# Side-chain swaps in a minibinder against Atopobiaceae chorismate mutase

Target, chorismate mutase from Atopobiaceae: MTNQLELLRQEIDSIDAQIFDLFEQRLTVAKQIGAYKKEHELSVLDSSRENHKRDQVKVSVSNELEPYALELLEVLMKAAKAVQETSDEL

Starting binder: SSSLSREEYKRGLREALARSLQSFTEGMADRMRRSGWSPRATRLVKQELEDFAARMLAALDRALAQG

Predicted starting complex, target first:
Amino acid sequence: MTNQLELLRQEIDSIDAQIFDLFEQRLTVAKQIGAYKKEHELSVLDSSRENHKRDQVKVSVSNELEPYALELLEVLMKAAKAVQETSDEL
Amino acid sequence: SSSLSREEYKRGLREALARSLQSFTEGMADRMRRSGWSPRATRLVKQELEDFAARMLAALDRALAQG
């Protein structure tokens, strides 16, 4: 017999799996962007793009969730920059 | 007894969050290794996730101290 708490836990596990997959996909794209930037001698850092992403978060979530969404965005951007800096390592 | 139960609840919540953040961090590092990411890329991303985990636990500690 499956109870309501068990069903909710299974739903969270499914969501967690999707988050892992999307995070890795984002890193893969970031590494490709890093390779492109290196090939075309472009800078890794783009403050204006990063600020735009912060503004998008602020209008995309409730005020209650905004601090958490901004922290999530920050770790996503830092991880993306880290892998971009390794774009010349295969 | 109720103050002990509240303190046990707060400690349990913090421990559960810490375990979840560590599990996510190690899980992502393992996925990166299996996908062929370099040891340097894996280490750098793992460090960013560890820094994120520390900030989330600090935010939880502040919230628990207020309530």

All structures and effects described here were computed rather than measured, and remain unverified predictions.

## Phe24 to Tyr, Leu44 to Gln

The binder carrying tyrosine in place of Phe24 and glutamine in place of Leu44 was predicted to underperform the starting design. Phe24, in the binder's first helix, had packed against target Ile19 and Phe20. Tyrosine kept Phe20 and hydrogen-bonded to target Asp16, but lost Ile19. In the second helix, glutamine only grazed target Ala82, where leucine had packed. The new polar bond may not have repaid the lost nonpolar contact, and the starting binder remained the working design.

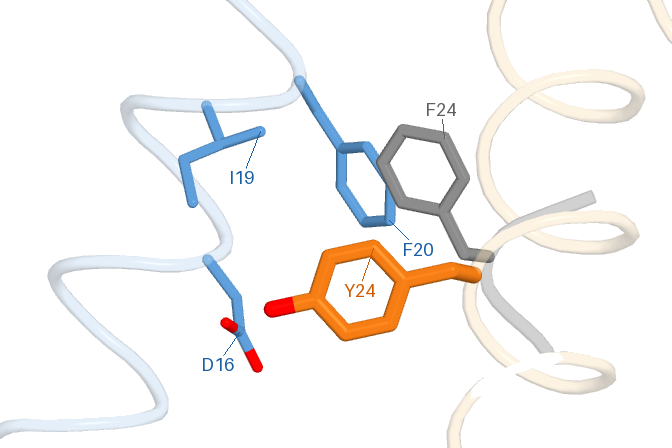
Tyrosine in place of Phe24 near target Asp16, Ile19 and Phe20, with the old side chain gray, the new one orange and target residues blue. Only one of the repeated predictions is pictured each time, with dashes for its possible hydrogen bonds; a bond that most other predictions lack is treated as absent in the text.

## Met28 to Ile, Val45 to Ser, Phe52 to Leu

Isoleucine in place of Met28, serine in place of Val45 and leucine in place of Phe52 yielded a far looser predicted binder. No reliable bound arrangement emerged. Met28 and Val45 had both touched target Phe23 from opposite binder helices, while Phe52 lay against target Glu71 and Val75. Shorter or more polar side chains probably left this largely hydrophobic surface poorly covered.

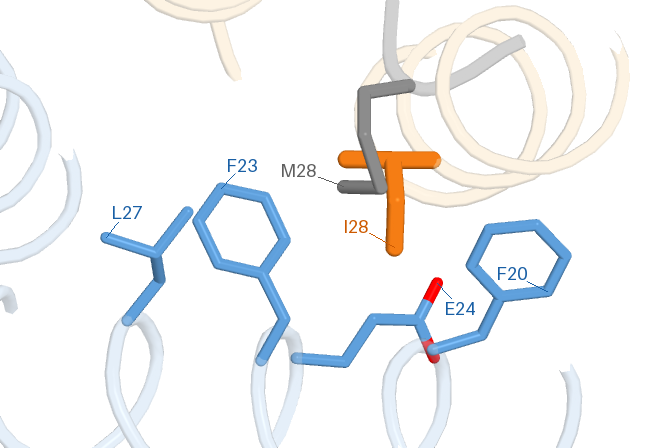
Isoleucine in place of Met28, with target Phe20, Phe23, Glu24 and Leu27.

## Met28 to Trp, Arg31 to Trp, Leu44 to Glu

With tryptophan in place of both Met28 and Arg31, and glutamate in place of Leu44, the modelled grip was far looser and the binder's placement uncertain. Arg31 had formed salt bridges with target Asp21 and Glu24, which tryptophan cannot do. Two bulky rings may also have crowded target Phe20, while glutamate brought charge to a nonpolar contact.

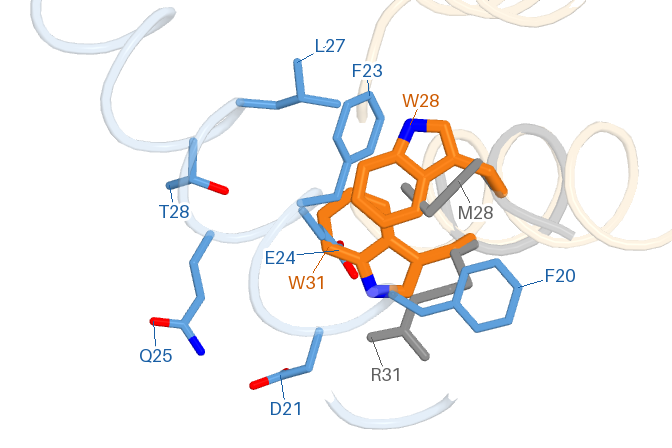
Tryptophan in place of Met28 and Arg31, overlaid on the earlier pose near target Phe20, Asp21, Phe23 and Glu24.

## Phe24 to Arg, Trp37 to Asp

Taken together, arginine in place of Phe24 and aspartate in place of Trp37 appeared to disfavor predicted binding strongly. The model could not dock this variant convincingly. Trp37, in the loop between the binder's helices, had spanned target Leu27, Thr28, Lys31 and Val83, a surface too broad for aspartate. Both swaps traded an aromatic ring for a charge that is costly to bury.

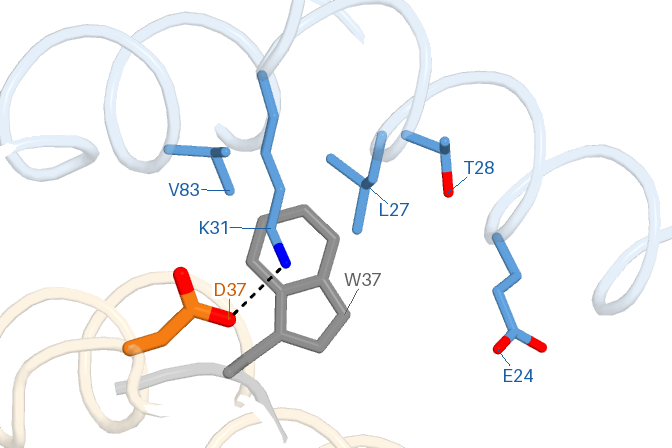
Aspartate in place of Trp37, with target Leu27, Thr28, Lys31 and Val83.

## Arg31 to Ala, Leu44 to Ile, Phe52 to Tyr

Predicted binding with alanine in place of Arg31, isoleucine in place of Leu44 and tyrosine in place of Phe52 was far worse than the working design's. No dependable complex was obtained. Alanine could supply neither Arg31's salt bridges nor its reach to target Phe20. The other swaps were milder, but isoleucine's branching or tyrosine's hydroxyl may also have fitted poorly.

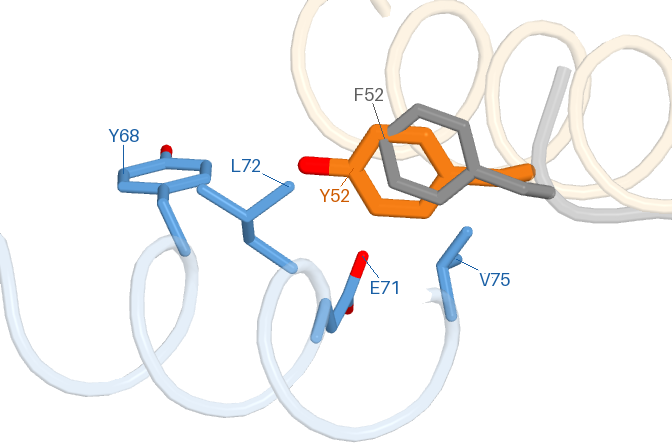
Tyrosine in place of Phe52, with target Tyr68, Glu71, Leu72 and Val75.

## Arg31 to Lys, Arg40 to Tyr, Glu48 to Arg

The binder carrying lysine in place of Arg31, tyrosine in place of Arg40 and arginine in place of Glu48 fell far below the working design in predicted binding. Its position was unresolved. Lysine kept the charge but lacked arginine's forked tip, suited to bridging two acids. Tyrosine gave up Arg40's salt bridge to target Glu89, and Arg48 may have repelled target Lys78.

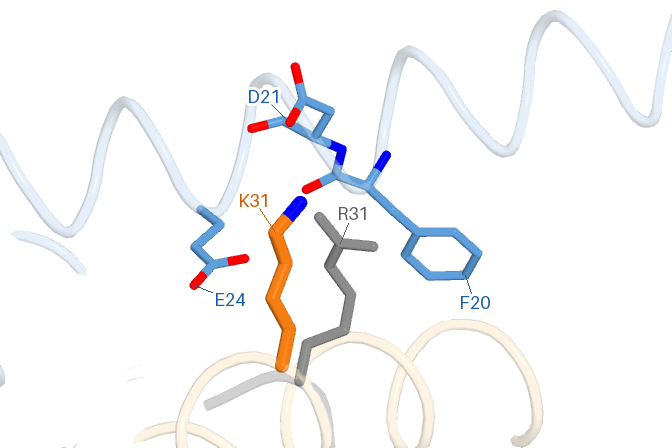
Lysine in place of Arg31, overlaid on the earlier pose with target Phe20, Asp21 and Glu24.

## Val45 to Arg, Glu48 to Val, Arg55 to Gln

Arginine in place of Val45, valine in place of Glu48 and glutamine in place of Arg55 gave a much looser modelled binder. No trustworthy pose was found. Val45 had nestled among target Phe23, Leu27 and Ala79, an unlikely home for a long, charged residue. The other swaps shortened the side chain facing target Lys78 and removed a salt bridge to target Glu71.

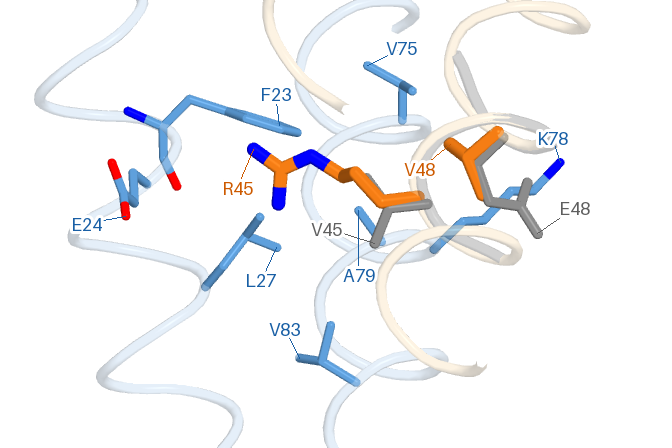
Arginine in place of Val45 and valine in place of Glu48, overlaid on the earlier pose near target Phe23, Leu27, Lys78 and Ala79.

## Gln47 to Arg, Glu48 to His

With arginine in place of Gln47 and histidine in place of Glu48, the predicted grip was tighter than before. Position 47 made no lasting target contact either way, and histidine rested against target Lys78 as glutamate had. Further along the helix, Phe52 gained target Leu72 and Arg55 packed against target Glu71, while Val45 lost target Leu27. A small shift in seating may have helped. This variant became the working design.

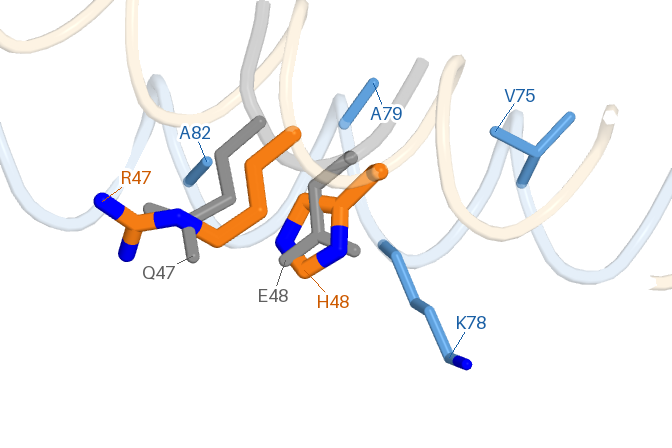
Histidine in place of Glu48 and arginine in place of Gln47, with target Val75, Lys78, Ala79 and Ala82.

## Ala54 to Val

Taken on its own, valine in place of Ala54 appeared to favor binding in the model. Neither residue, in the binder's second helix, touched the target consistently, so the contacts did not explain the gain. The swap was carried forward.

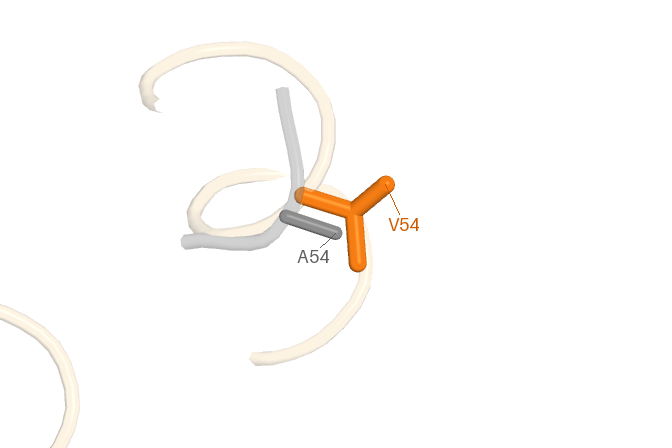
Valine in place of Ala54, with no target residue close enough to be drawn.

## Ser35 to Arg, Arg55 to Asn, Leu60 to Trp

Predicted binding with arginine in place of Ser35, asparagine in place of Arg55 and tryptophan in place of Leu60 was on par with the working design's. Arg35 replaced serine's hydrogen bond to target Glu24 with a salt bridge and packing. Asn55 hydrogen-bonded to target Glu71 and removed a positive charge near target Lys78, while Trp60, like leucine, merely brushed target Tyr68. Elsewhere, Leu49 gained target Val75 and Arg31 lost packing against target Asp21. These changes may have offset one another, and none was kept.

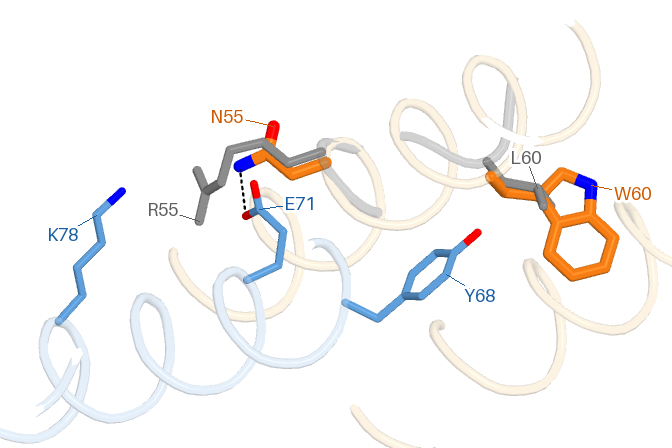
Asparagine in place of Arg55 and tryptophan in place of Leu60, with target Tyr68, Glu71 and Lys78.

## Gly27 to Thr, Ser35 to His, Gly67 to Gln

The binder carrying threonine in place of Gly27, histidine in place of Ser35 and glutamine in place of Gly67 was predicted to outperform the working design. In the first helix, threonine packed against target Phe20, which glycine had scarcely reached. Histidine kept the hydrogen bond to target Glu24 and added packing against it. The terminal Gln67 made no stable contact. Fuller coverage of the target plausibly helped, although no swap was isolated, and all three entered the working design.

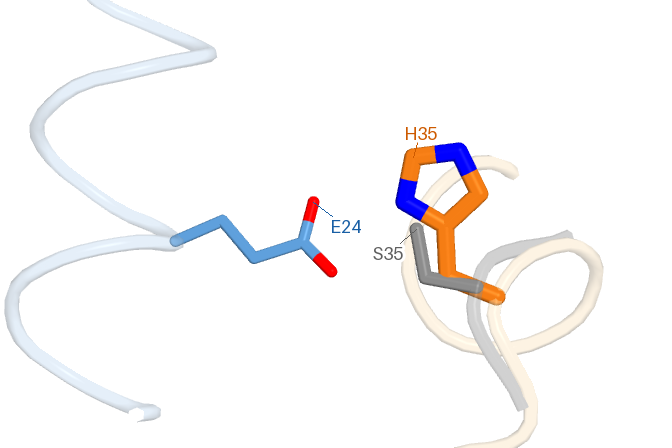
Histidine in place of Ser35, with target Glu24.

## His48 to Glu, Arg62 to Glu

Glutamate in place of both His48 and Arg62 yielded a looser predicted binder. Glu48 still lay against target Lys78, and position 62 stayed clear of the target. Phe52 lost target Leu72 and Ala59 lost target Tyr68, although Val45 regained target Leu27, and Arg31 and Arg40 added contacts. Weaker packing late in the second helix may have outweighed those gains, and the variant was dropped.

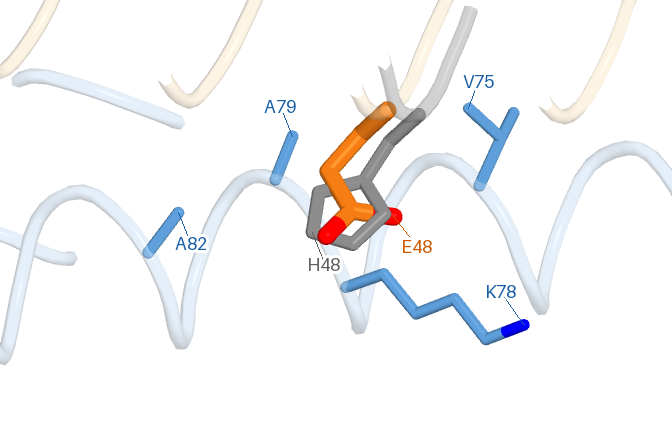
Glutamate in place of His48, with target Val75, Lys78, Ala79 and Ala82.

## Thr27 to Arg, His35 to Asn, Met56 to Gln

With arginine in place of Thr27, asparagine in place of His35 and glutamine in place of Met56, the computed grip was far looser. Arg27 and Asn35 preserved the contacts with target Phe20 and Glu24. Gln56, however, lost methionine's packing against target Tyr68 and hardly reached target Glu71. Neighboring Phe52, Arg55 and Ala59 also lost contacts, suggesting that a polar side chain at position 56 loosened this end of the interface.

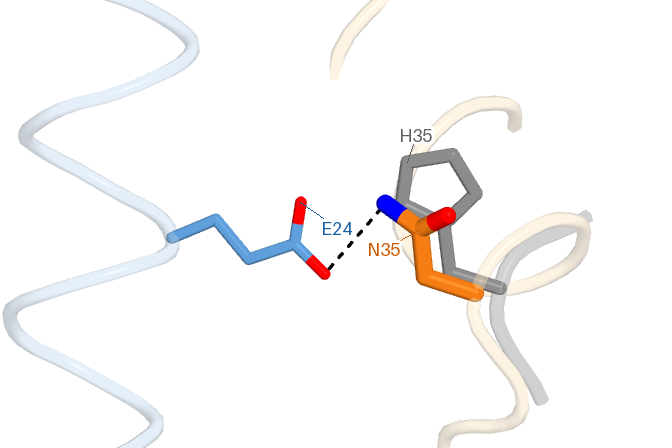
Asparagine in place of His35, with target Glu24.

## His48 to Glu, Leu64 to Trp

Together, glutamate in place of His48 and tryptophan in place of Leu64 appeared neutral for predicted binding. Position 48 again kept target Lys78, and position 64 had no persistent contact. Val45 regained target Leu27 and Arg31 packed against target Glu24, this time without losses elsewhere. Histidine therefore seemed dispensable, and the previous decline with Glu48 may have owed more to Glu62. The working design was unchanged.

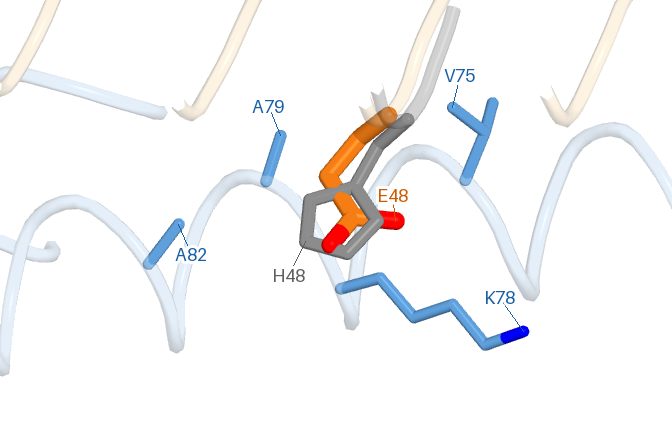
Glutamate in place of His48, beside target Val75, Lys78, Ala79 and Ala82.

## Met32 to Ala, Leu49 to Gln, Met56 to Phe

Predicted binding with alanine in place of Met32, glutamine in place of Leu49 and phenylalanine in place of Met56 was far worse than the working design's. The model settled on no credible complex. Met32 had covered target Leu27, and Leu49 had met target Phe23. Shrinking one and making the other polar could have undermined the hydrophobic center of the interface.

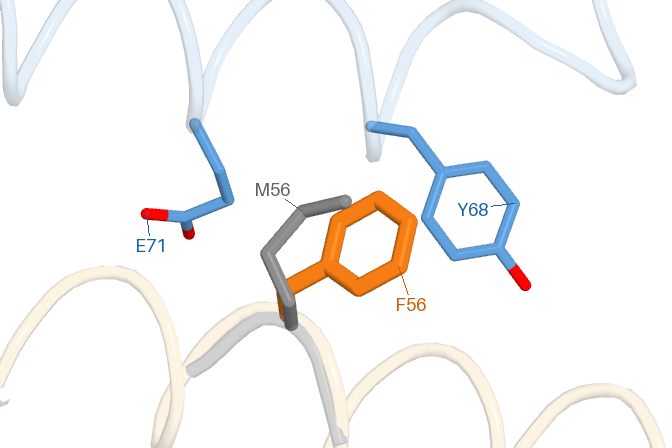
Phenylalanine in place of Met56, overlaid on the earlier pose with target Tyr68 and Glu71.

## Met56 to Phe

The binder carrying only phenylalanine in place of Met56 was predicted to match the working design. The ring retained target Tyr68 but lost target Glu71, so either hydrophobic residue seemed adequate. This pointed to Ala32, Gln49 or both as the likely cause of the preceding loss. Methionine was retained.

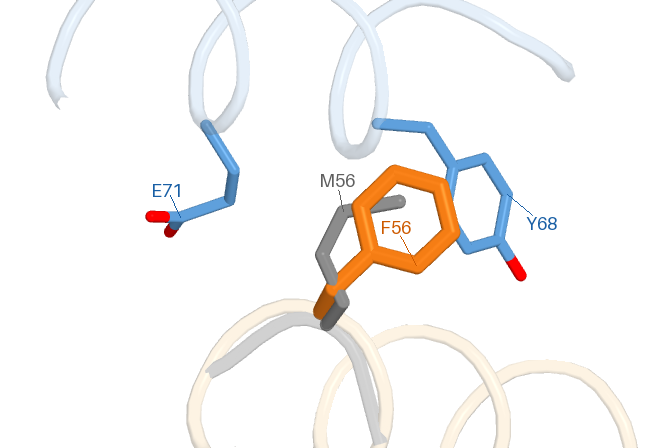
Phenylalanine in place of Met56, with target Tyr68 and Glu71.

## Phe24 to Leu, Phe52 to Glu

Leucine in place of Phe24 and glutamate in place of Phe52 produced a far looser predicted binder. Its binding mode could not be established. Leucine offered less surface to target Ile19 and Phe20. Glutamate replaced a ring lying against target Glu71, Leu72 and Val75, probably setting a negative charge beside another acid and two nonpolar residues.

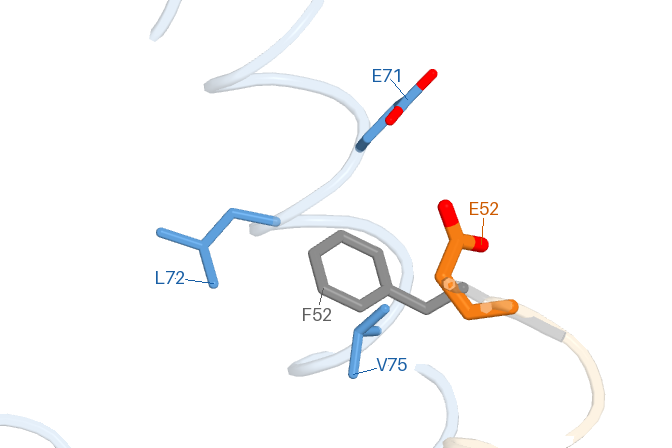
Glutamate in place of Phe52, with target Glu71, Leu72 and Val75.

## Met32 to Phe, Leu49 to Phe

With phenylalanine in place of both Met32 and Leu49, the modelled grip was far looser than before. Both rings kept the old contacts, with Phe32 adding target Phe23 and Phe49 adding target Val75. However, Met28 lost target Phe20 and Trp37 lost packing against target Glu24. The rigid rings may have overfilled the center and displaced their neighbors.

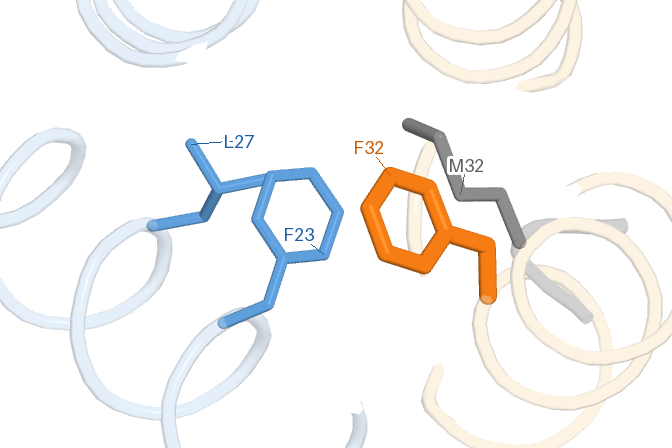
Phenylalanine in place of Met32, with target Phe23 and Leu27.

## Met28 to Gln, Arg40 to Leu, Val45 to Asn

Combined, glutamine in place of Met28, leucine in place of Arg40 and asparagine in place of Val45 appeared to disfavor predicted binding heavily. No convincing placement resulted. Both amides replaced nonpolar neighbors of target Phe23, where they would probably lack hydrogen-bond partners. Leucine also shortened the side chain that had rested on target Thr86. The swaps were not kept.

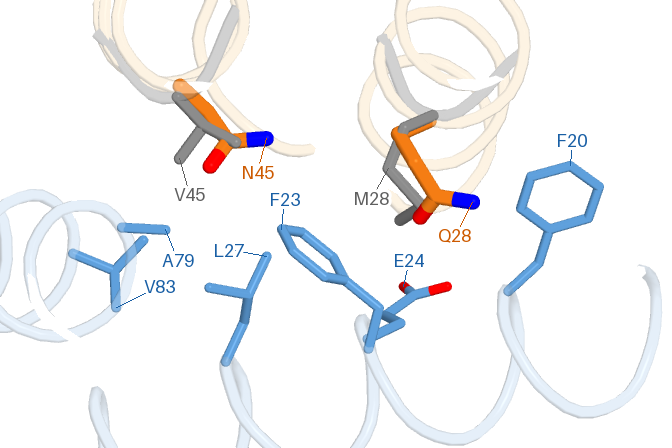
Glutamine in place of Met28 and asparagine in place of Val45, overlaid on the earlier pose near target Phe20, Phe23, Leu27 and Ala79.

## The final design and the target's preferences

The best design carried Thr27, His35, Arg47, His48, Val54 and Gln67. Its interface was modelled with confidence, and it was predicted to bind far better than the starting binder.

Final binder: SSSLSREEYKRGLREALARSLQSFTETMADRMRRHGWSPRATRLVKRHLEDFAVRMLAALDRALAQQ

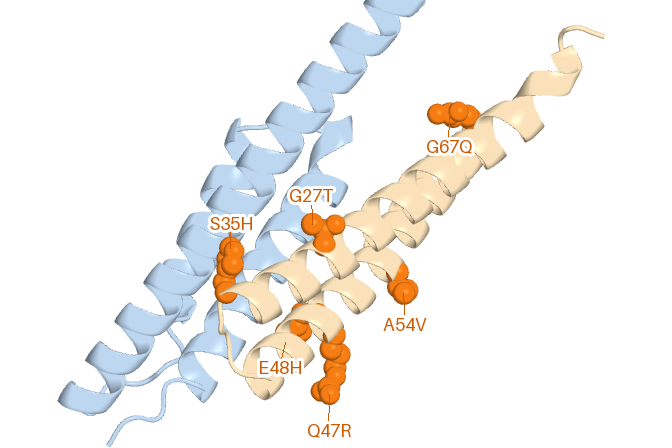
The whole final complex, with the target pale blue, the binder pale orange and side chains that differ from the start as orange spheres.

The predictions favored a closely fitted hydrophobic center, with binder Met28, Met32, Val45 and Leu49 covering target Phe20, Phe23, Leu27 and Ala79. Aromatic residues flanked it: Phe24 against target Ile19 and Phe20, Trp37 across target Leu27, Lys31 and Val83, and Phe52 against target Leu72 and Val75. Leu44 suited target Ala82, and either methionine or phenylalanine at position 56 suited target Tyr68.

At the rim, the predictions favored Arg31 bridging target Asp21 and Glu24, a hydrogen-bond donor at position 35 facing Glu24, and a side chain at position 27 reaching target Phe20. They disfavored charged or polar residues in the center, smaller replacements for the aromatics, and added bulk at positions 32 and 49 together. Because most swaps were made in groups, these preferences remained inferences about individual positions.